# A nanobody against Actinomyces adenosylmethionine decarboxylase

The surface this nanobody covers on Actinomyces adenosylmethionine decarboxylase consists mainly of a helix, the exposed edge of a neighbouring strand, and the loops around them. Every structure and outcome described here comes from computation rather than experiment.

Target sequence: MRAGICSVTYGFHGAQHDRLNDPGLVHAALVEAAASAGLTAVASTHHAFEPQGLSAVVLLSESHIAAHTWPETGRAYVTLTSCKAMSRRAIEALGEQLAARLGASGVESRAVSLSEEGPR

Starting nanobody: QVQLVESGGGLVQAGGSLRLSCAASGFTISGALLAWYRQAPGKEREWVAAIDSTGGSTKYADSVKGRFTISRDNAKNTVYLQMNSLKPEDTAVYYCYVVTSQPYWGQGTQVTVSA

This is the structural model for those sequences.
């Protein structure tokens, strides 16, 4: 029985244009991040924008991770929902991992957790 | 064991066509993002084309848009790259790339386009 849901939203700035417009790199960053959180990717989809940018979603066994990129401004957002608890240190480390893959100079995050079963 | 095997490369004259294939074994490509990358001598590897798990969404690098078509056949566990109107600047090693629970790279196939 799962303990609850944790959702984290990452905002990146100063990311490299060519990386944010590279579908394989963005998808790899998402599945690698999911794996670091102990989650398993099962399917993916994306939508490419003209002239650039993409939205990518990776379906996980019980959750998802998604990205939206703006190569023209060097910005991206990644949302991860996890069925596993994540410490603040783990959340920050994952953000740094994603920033390195996207070539971002900065990242911020906000996390929300909801428990299916309260404290007992 | 997991393998990606590219085939269909070779020497072709400018204006010609080639069809690359990449057969996966040891895992299924169903549910995976599939892509092709290429690396010319002395250059960094660059993405060429990508296709989502359903085949409904594709993306191409500007340099190949309108000339190349990526496709997938999940039943044959294979991804394809149809390359038309080939130019000498398309000369490169072409790599199959599959993202499932982790990324996988093929060993590459050489494409040489003579003037």
């Amino acid at each position: 029985m799962r303990a609850g849901i944790c959702s984290v939203t990452y905002g990146f700035h100063g990311a490299q244009h060519d990386r944010l417009n590279d579908p394989g790199l963005v998808h790899a960053a998402l599945v690698e991040a999911a794996a670091s959180a102990g989650l398993t990717a099962v399917a993916s989809t994306h939508h490419a924008f003209e002239p650039q940018g993409l939205s990518a979603v990776v379906l996980l066994s019980e959750s998802h991770i998604a990205a939206h990129t703006w190569p023209e401004t060097g910005r991206a957002y990644v949302t991860l929902t996890s069925c596993k608890a994540m410490s603040r240190r783990a959340i920050e480390a994952l953000g740094e991992q994603l920033a390195a893959r996207l070539g971002a100079s900065g990242v911020e995050s906000r996390a929300v957790s909801l428990s299916e079963e309260g404290p007992r | 064991q997991v393998q990606l095997v590219e085939s269909g490369g070779g020497l072709v004259q400018a204006g010609g066509s080639l069809r690359l294939s990449c057969a996966a074994s040891g895992f299924t490509i169903s549910g995976a993002l599939l892509a092709w990358y290429r690396q010319a001598p002395g250059k960094e590897r660059e993405w060429v084309a990508a296709i989502d798990s359903t085949g409904g969404s594709t993306k191409y690098a500007d340099s190949v848009k309108g000339r190349f078509t990526i496709s997938r056949d999940n039943a044959k566990n294979t991804v394809y790259l149809q390359m038309n109107s080939l130019k000498p600047e398309d000369t490169a090693v072409y790599y199959c790339y599959v993202v499932t629970s982790q990324p996988y790279w093929g060993q590459g196939t050489q494409v040489t386009v003579s003037a």

Residues are numbered sequentially along each chain, without an antibody numbering scheme. Each variant is built from and compared with the parent sequence, the best design up to that point.

At the start, CDR2 lies along the target's strand at S44 to H46, while CDR3 covers the helix from G24 to E32. CDR1 spans the two, and framework residues meet the target near D22 and E50.

## The loops beside the strand

If S101Q were made in CDR3, binding to the target would probably improve. The original serine only grazes target V31, A35 and A41. Glutamine rests against A41 and hydrogen-bonds to its backbone, so the likely advantage is a longer side chain that brings a polar group within reach of the main chain. S101Q enters the parent sequence.

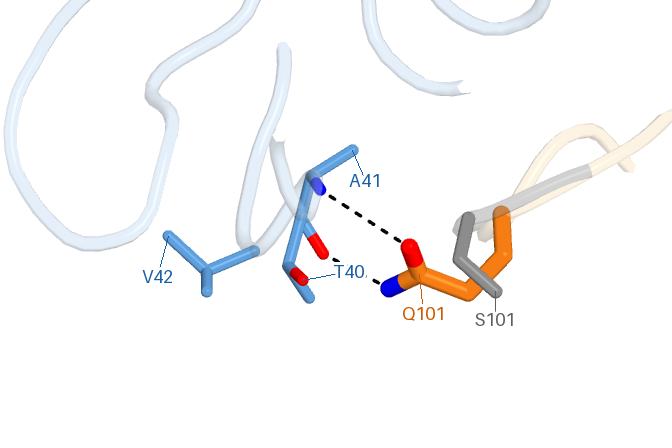
S101Q near target T40, A41 and V42, with the old side chain in gray, the new one in orange and target residues in blue. Here and below, any dashes link polar atoms that lie close in one sampled model; the text follows the consensus of the predictions, so the two can differ.

The I51M variant, altered in CDR2, is predicted to associate less readily than the parent. Either side chain only brushes target H46, and the differences appear elsewhere. Binder S53 gains contact with target A43 and S44, but binder G31 and L33 lose their hydrogen bonds to S44, and binder Y97 loses its bond to target G24. Replacing a branched side chain with a flexible one may shift how the loops sit. I51 stays.

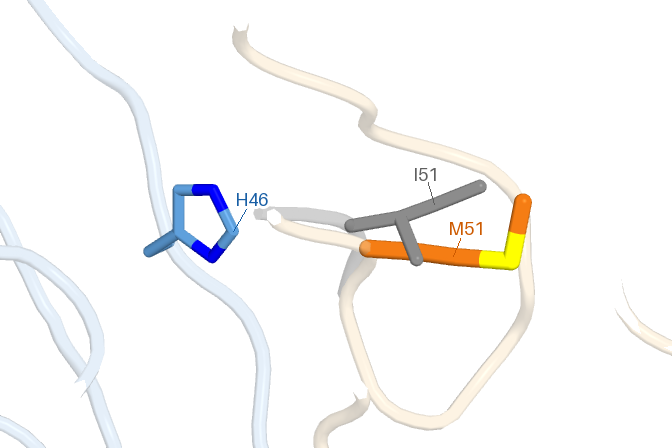
I51M beside target H46.

## CDR1 and CDR3 over the helix

L33V+S57R gives a large loss in predicted affinity. In the parent, binder L33 lies against target H27 and bonds to S44 through its backbone, while binder S57 touches target H46 and bonds to its main chain. The variant has no reliable placement on the target. Valine may be too short or arginine too bulky, but the two effects cannot be separated, and neither mutation is kept.

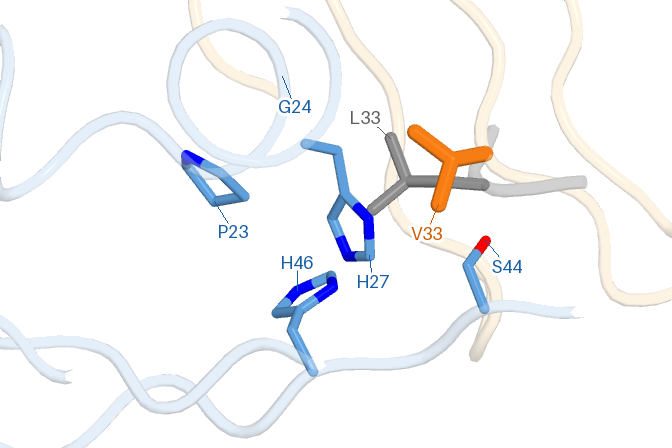
L33V with target P23, G24, H27, S44 and H46.

In the modelled complex, Y97L+V99Q binds far less favorably than the parent, and its orientation is uncertain. Binder Y97 normally sits against target G24 and hydrogen-bonds to its backbone, and binder V99 covers target H27 and V31. Leucine cannot supply that side-chain bond, and glutamine brings a polar group to a largely nonpolar contact. Either could contribute, and both are dropped.

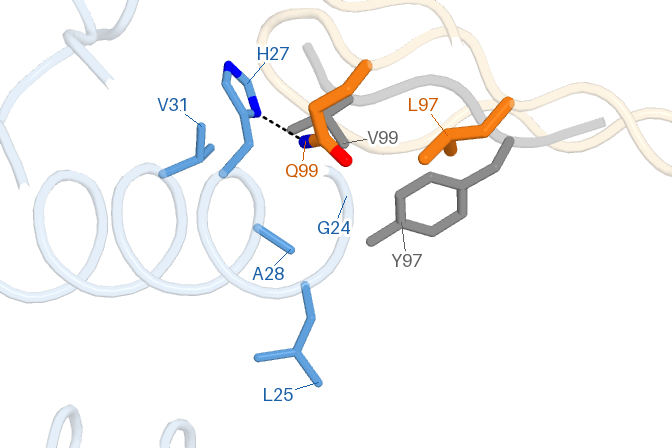
Y97L+V99Q with target G24, L25, H27, A28 and V31.

The G31R+L33R+Y97S mutations severely compromise predicted affinity. They alter the binder's glycine that pairs with the backbone of target S44, the leucine against target H27, and the tyrosine at target G24. No dependable complex emerges. Long, charged side chains in CDR1 may crowd the strand, and serine may be too short to replace tyrosine, but the cause is unresolved. The parent is unchanged.

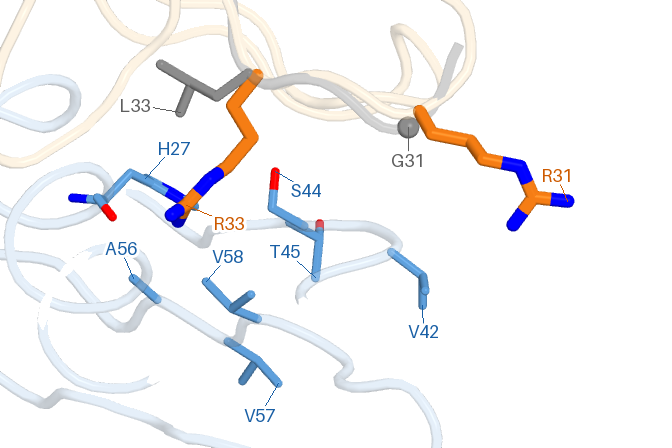
G31R and L33R, with the variant laid onto the earlier design's pose, near target H27, V42, S44 and T45.

If L33M were made alone, binding would probably stay about the same. Methionine retains leucine's contact with target H27 and its backbone bond to S44, and also reaches target P23 and G24. The position evidently accommodates another hydrophobic side chain, although wider contact brings no clear benefit here, perhaps because a flexible chain is costly to hold still. The parent keeps leucine.

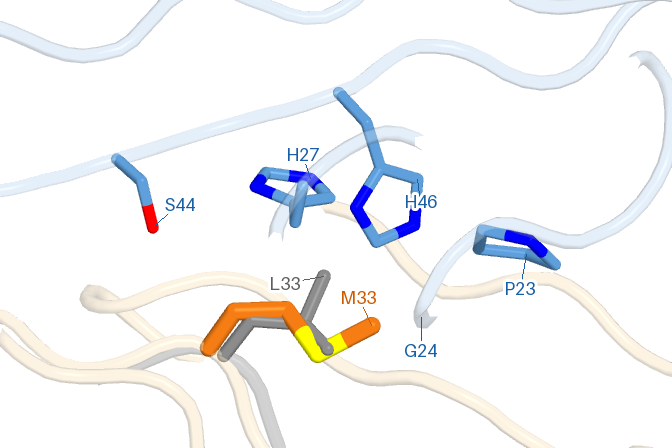
L33M among target P23, G24, H27, S44 and H46.

The L33F+S57N variant is expected to associate more readily than the parent. Phenylalanine extends beyond target H27 to P23, G24 and H46, bridging helix and strand. Asparagine stays against target H46, now bonding to it through its own backbone, and adds a hydrogen bond to target T45. The bonds to target S44 from binder positions 31 and 33 disappear.

A rigid aromatic ring plausibly suits a hollow lined by proline and histidines, and an amide suits the polar strand. Neither mutation is tested alone, so the credit belongs to the pair, and both are carried forward.

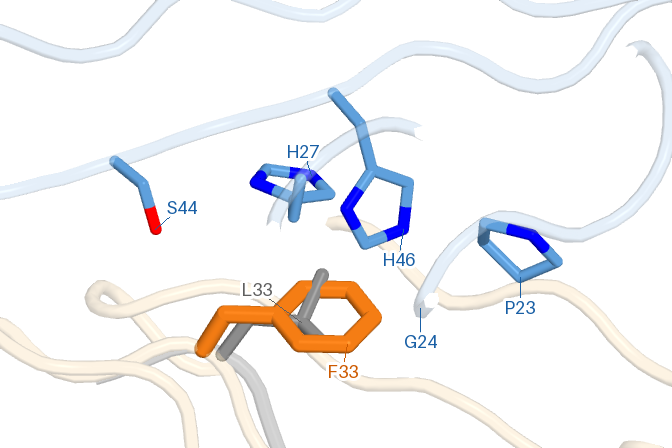
L33F among target P23, G24, H27, S44 and H46.

## The strand edge and the helix face

T58Q in CDR2 brings a loss in predicted affinity. Threonine makes only glancing contact with target H46 and A48, and glutamine makes no lasting contact. Next door, binder K59 loses its hydrogen bond to target N21 and its contact with L54. Threonine favors an extended backbone, so its role may be to position that lysine. T58 is retained.

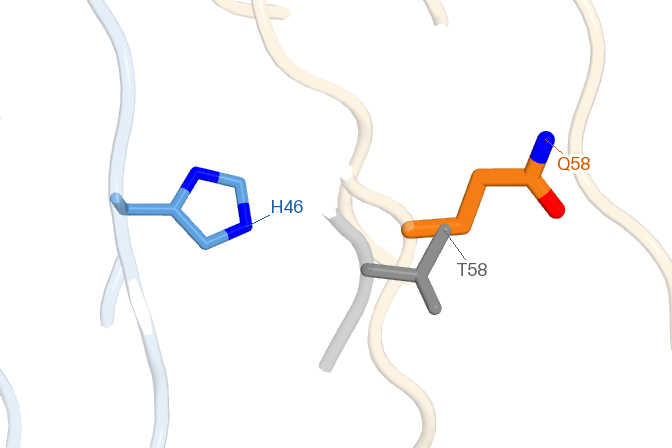
T58Q near target H46.

In the computed complex, V99P binds much less favorably than the parent and finds no convincing position. Valine provides a compact nonpolar contact with the target's helix around V31. Proline is also nonpolar, but it restricts the backbone and removes an amide hydrogen, so it may distort CDR3. This single change is enough for a large setback, and valine stays.

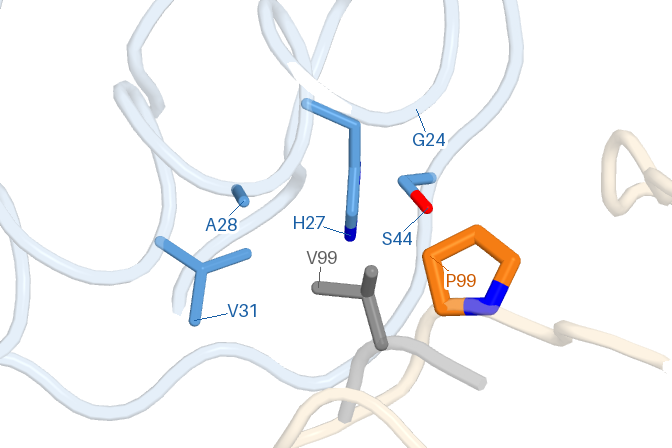
V99P with target G24, H27, A28, V31 and S44.

The S53D mutation weakens predicted affinity. Binder S53 hydrogen-bonds to the backbone of target S44 through both its main chain and its hydroxyl. Aspartate loses these bonds and only skims target A43 and S44. A carboxylate cannot donate a hydrogen bond as a hydroxyl does, and is costly to bury, which probably makes it a poor partner for this strand edge. Serine remains.

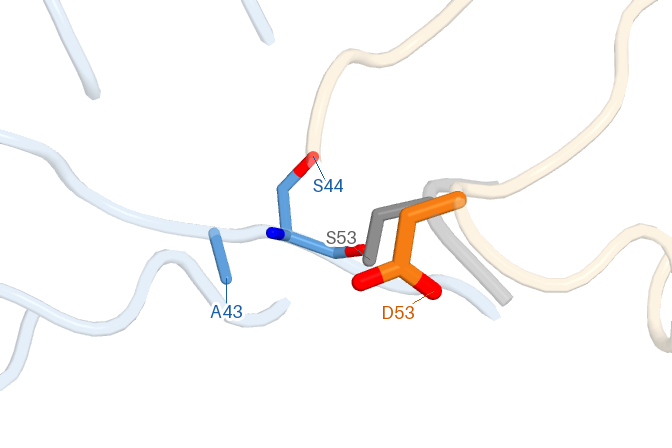
S53D beside target A43 and S44.

If S53W+T100K+P103D were made, binding would probably suffer. Tryptophan spreads over target A43, S44 and T45 and keeps a hydrogen bond to the S44 backbone, but serine's main-chain pairing is gone. Lysine, like the threonine it replaces, hardly reaches target V31 and A41. Aspartate gives up proline's close fit against target A28 and E32, and only grazes A28.

Elsewhere in the binder, G31 regains its bond to target S44 and V99 meets target A28. However, Y97 and Q101 lose their bonds to the target backbone, and K59 leaves target L54. The added contacts apparently fail to offset the losses, and the whole set is discarded.

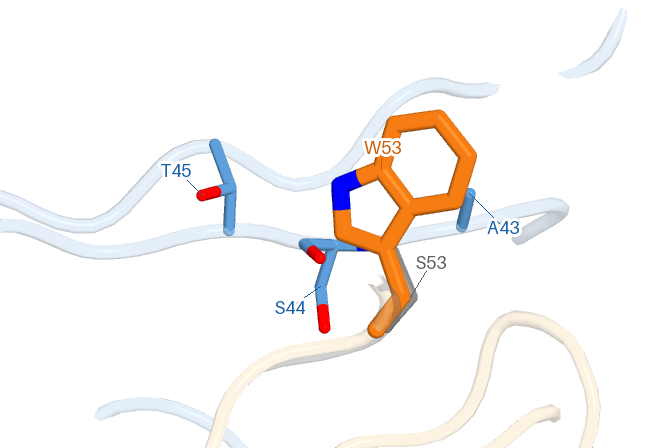
S53W against target A43, S44 and T45.

The F33Y+D52L+S53R variant is predicted to associate far less readily than the parent, with no trustworthy binding geometry. Tyrosine adds a hydroxyl to the ring lying among target P23, G24, H27 and H46. Leucine removes the carboxylate that bonds to target T45, and arginine replaces the small serine at target S44. Any of these could upset the fit, and none is adopted.

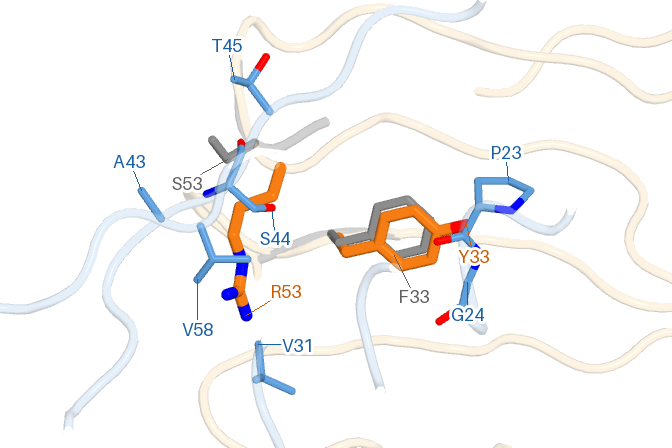
F33Y and S53R, with the variant laid onto the earlier design's pose, near target P23, G24, A43, S44 and T45.

L34A+Y97L leads to a loss in predicted affinity. Binder position 34 has no sustained target contact with either side chain. Leucine at 97 still lies against target G24 but lacks tyrosine's hydrogen bond, and binder W47 and K59 both lose bonds to target N21. The missing hydroxyl is a reasonable suspect, although an indirect effect of L34A is possible. The parent stands.

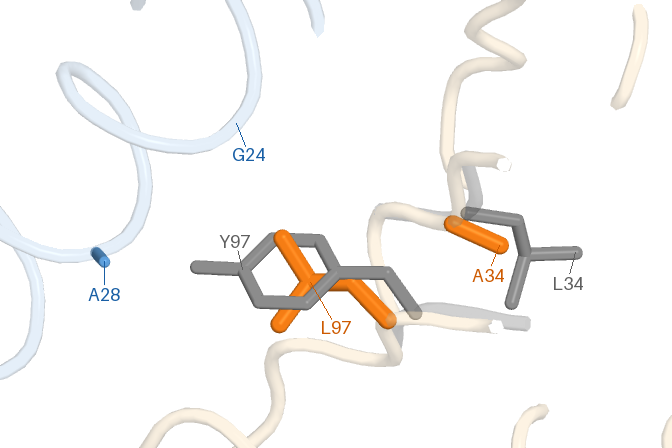
L34A+Y97L with target G24 and A28.

In the predicted complex, A32T+D52G binds far less favorably than the parent. Binder position 32 remains at the fringe of target S44. Glycine at 52 loses aspartate's hydrogen bond and close contact with target T45, leaving only a light touch on T45 and H46. Binder N57 gains a bond to the H46 backbone, while binder K59 and Q101 loosen from target L54 and A41, respectively. Losing the aspartate is the more evident explanation, though it is not isolated. Both mutations are set aside.

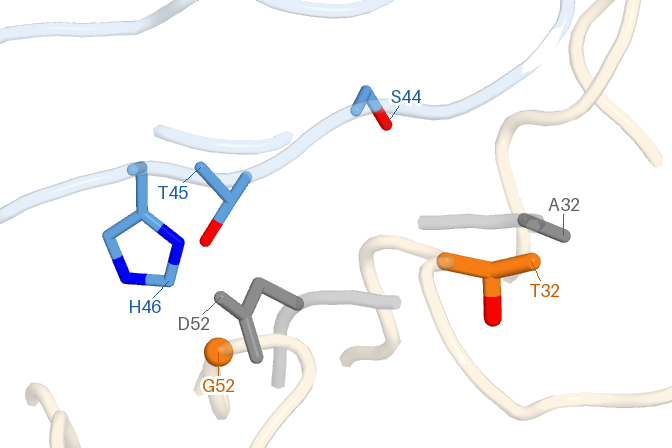
A32T+D52G along target S44, T45 and H46.

The F33A+D52T+Y97T mutations sharply reduce predicted affinity and leave the binder without a credible placement. Together they remove the ring between the target's helix and strand, the carboxylate at target T45, and the tyrosine at target G24. The replacements probably cannot fill the same space or make the same bonds, but their separate effects are unknown. None is carried forward.

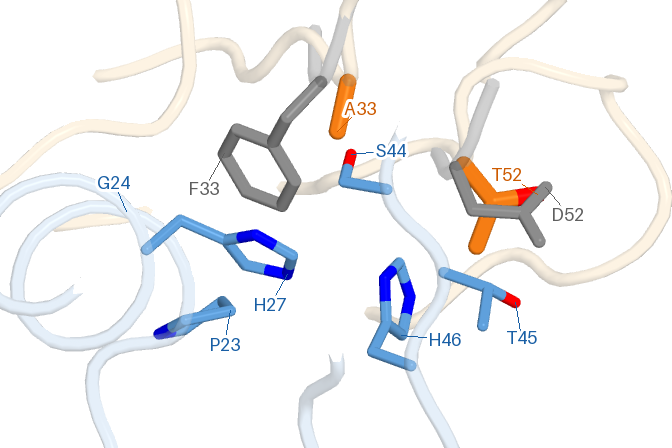
F33A and D52T, with the variant laid onto the earlier design's pose, near target P23, G24, H27, S44, T45 and H46.

If L34A+T100Q+P103E were made, binding would probably be stronger. Binder position 34 still has no steady target contact, and position 100 still only brushes target V31 and A41. Glutamate at 103 preserves proline's contact with target A28 and forms a salt bridge with target R101, though it also brings a negative charge close to target E32. Binder Q101 lies less snugly against target A41 but keeps its hydrogen bond.

The salt bridge is the most plausible source of the gain, and glutamate's extra length may explain why the earlier aspartate forms none. All three mutations are kept, with no individual credit established.

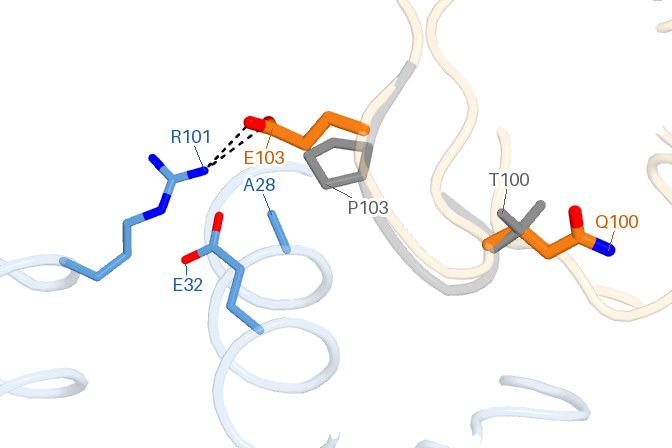
T100Q+P103E with target A28, E32 and R101.

## The whole interface

The best design carries L33F+L34A+S57N+T100Q+S101Q+P103E. It is predicted to bind far better than the starting nanobody, with moderate confidence in the modelled interface.

Final nanobody: QVQLVESGGGLVQAGGSLRLSCAASGFTISGAFAAWYRQAPGKEREWVAAIDSTGGNTKYADSVKGRFTISRDNAKNTVYLQMNSLKPEDTAVYYCYVVQQQEYWGQGTQVTVSA

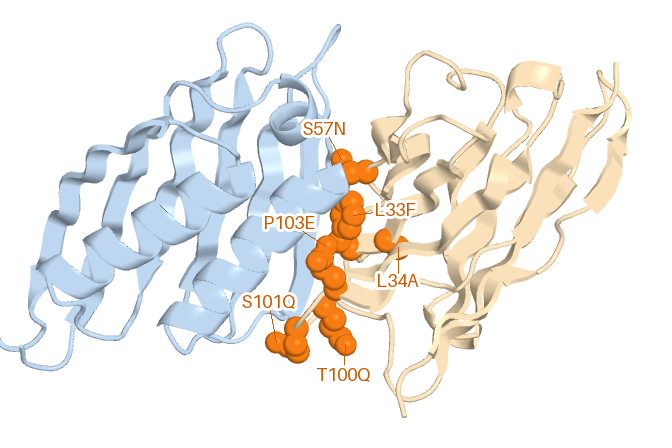
The final complex, with the target in pale blue, the binder in pale orange and side chains that differ from the start as orange spheres.

Over the target's helix, the predictions favor a sizeable hydrophobic side chain at binder position 33, with phenylalanine in the best design. They also favor tyrosine at 97 to bond to target G24, and valine at 99 against target V31.

Along the strand, they favor neutral or acidic hydrogen-bonding groups matched to each site: the binder's S53 for the target's S44 backbone, D52 and N57 for T45, and Q101 for the A41 backbone. At the rim, glutamate at binder position 103 can reach target R101. The binder's Y37 and W47 against target D22, K59 against target P23, and K65 paired with target E50 persist from the start, but are never varied.

The predictions argue against proline at binder position 99, aspartate at 53, and combinations that remove D52 or Y97. They also disfavor methionine at 51 and glutamine at 58, where side chains that scarcely meet the target may still hold their neighbours in place.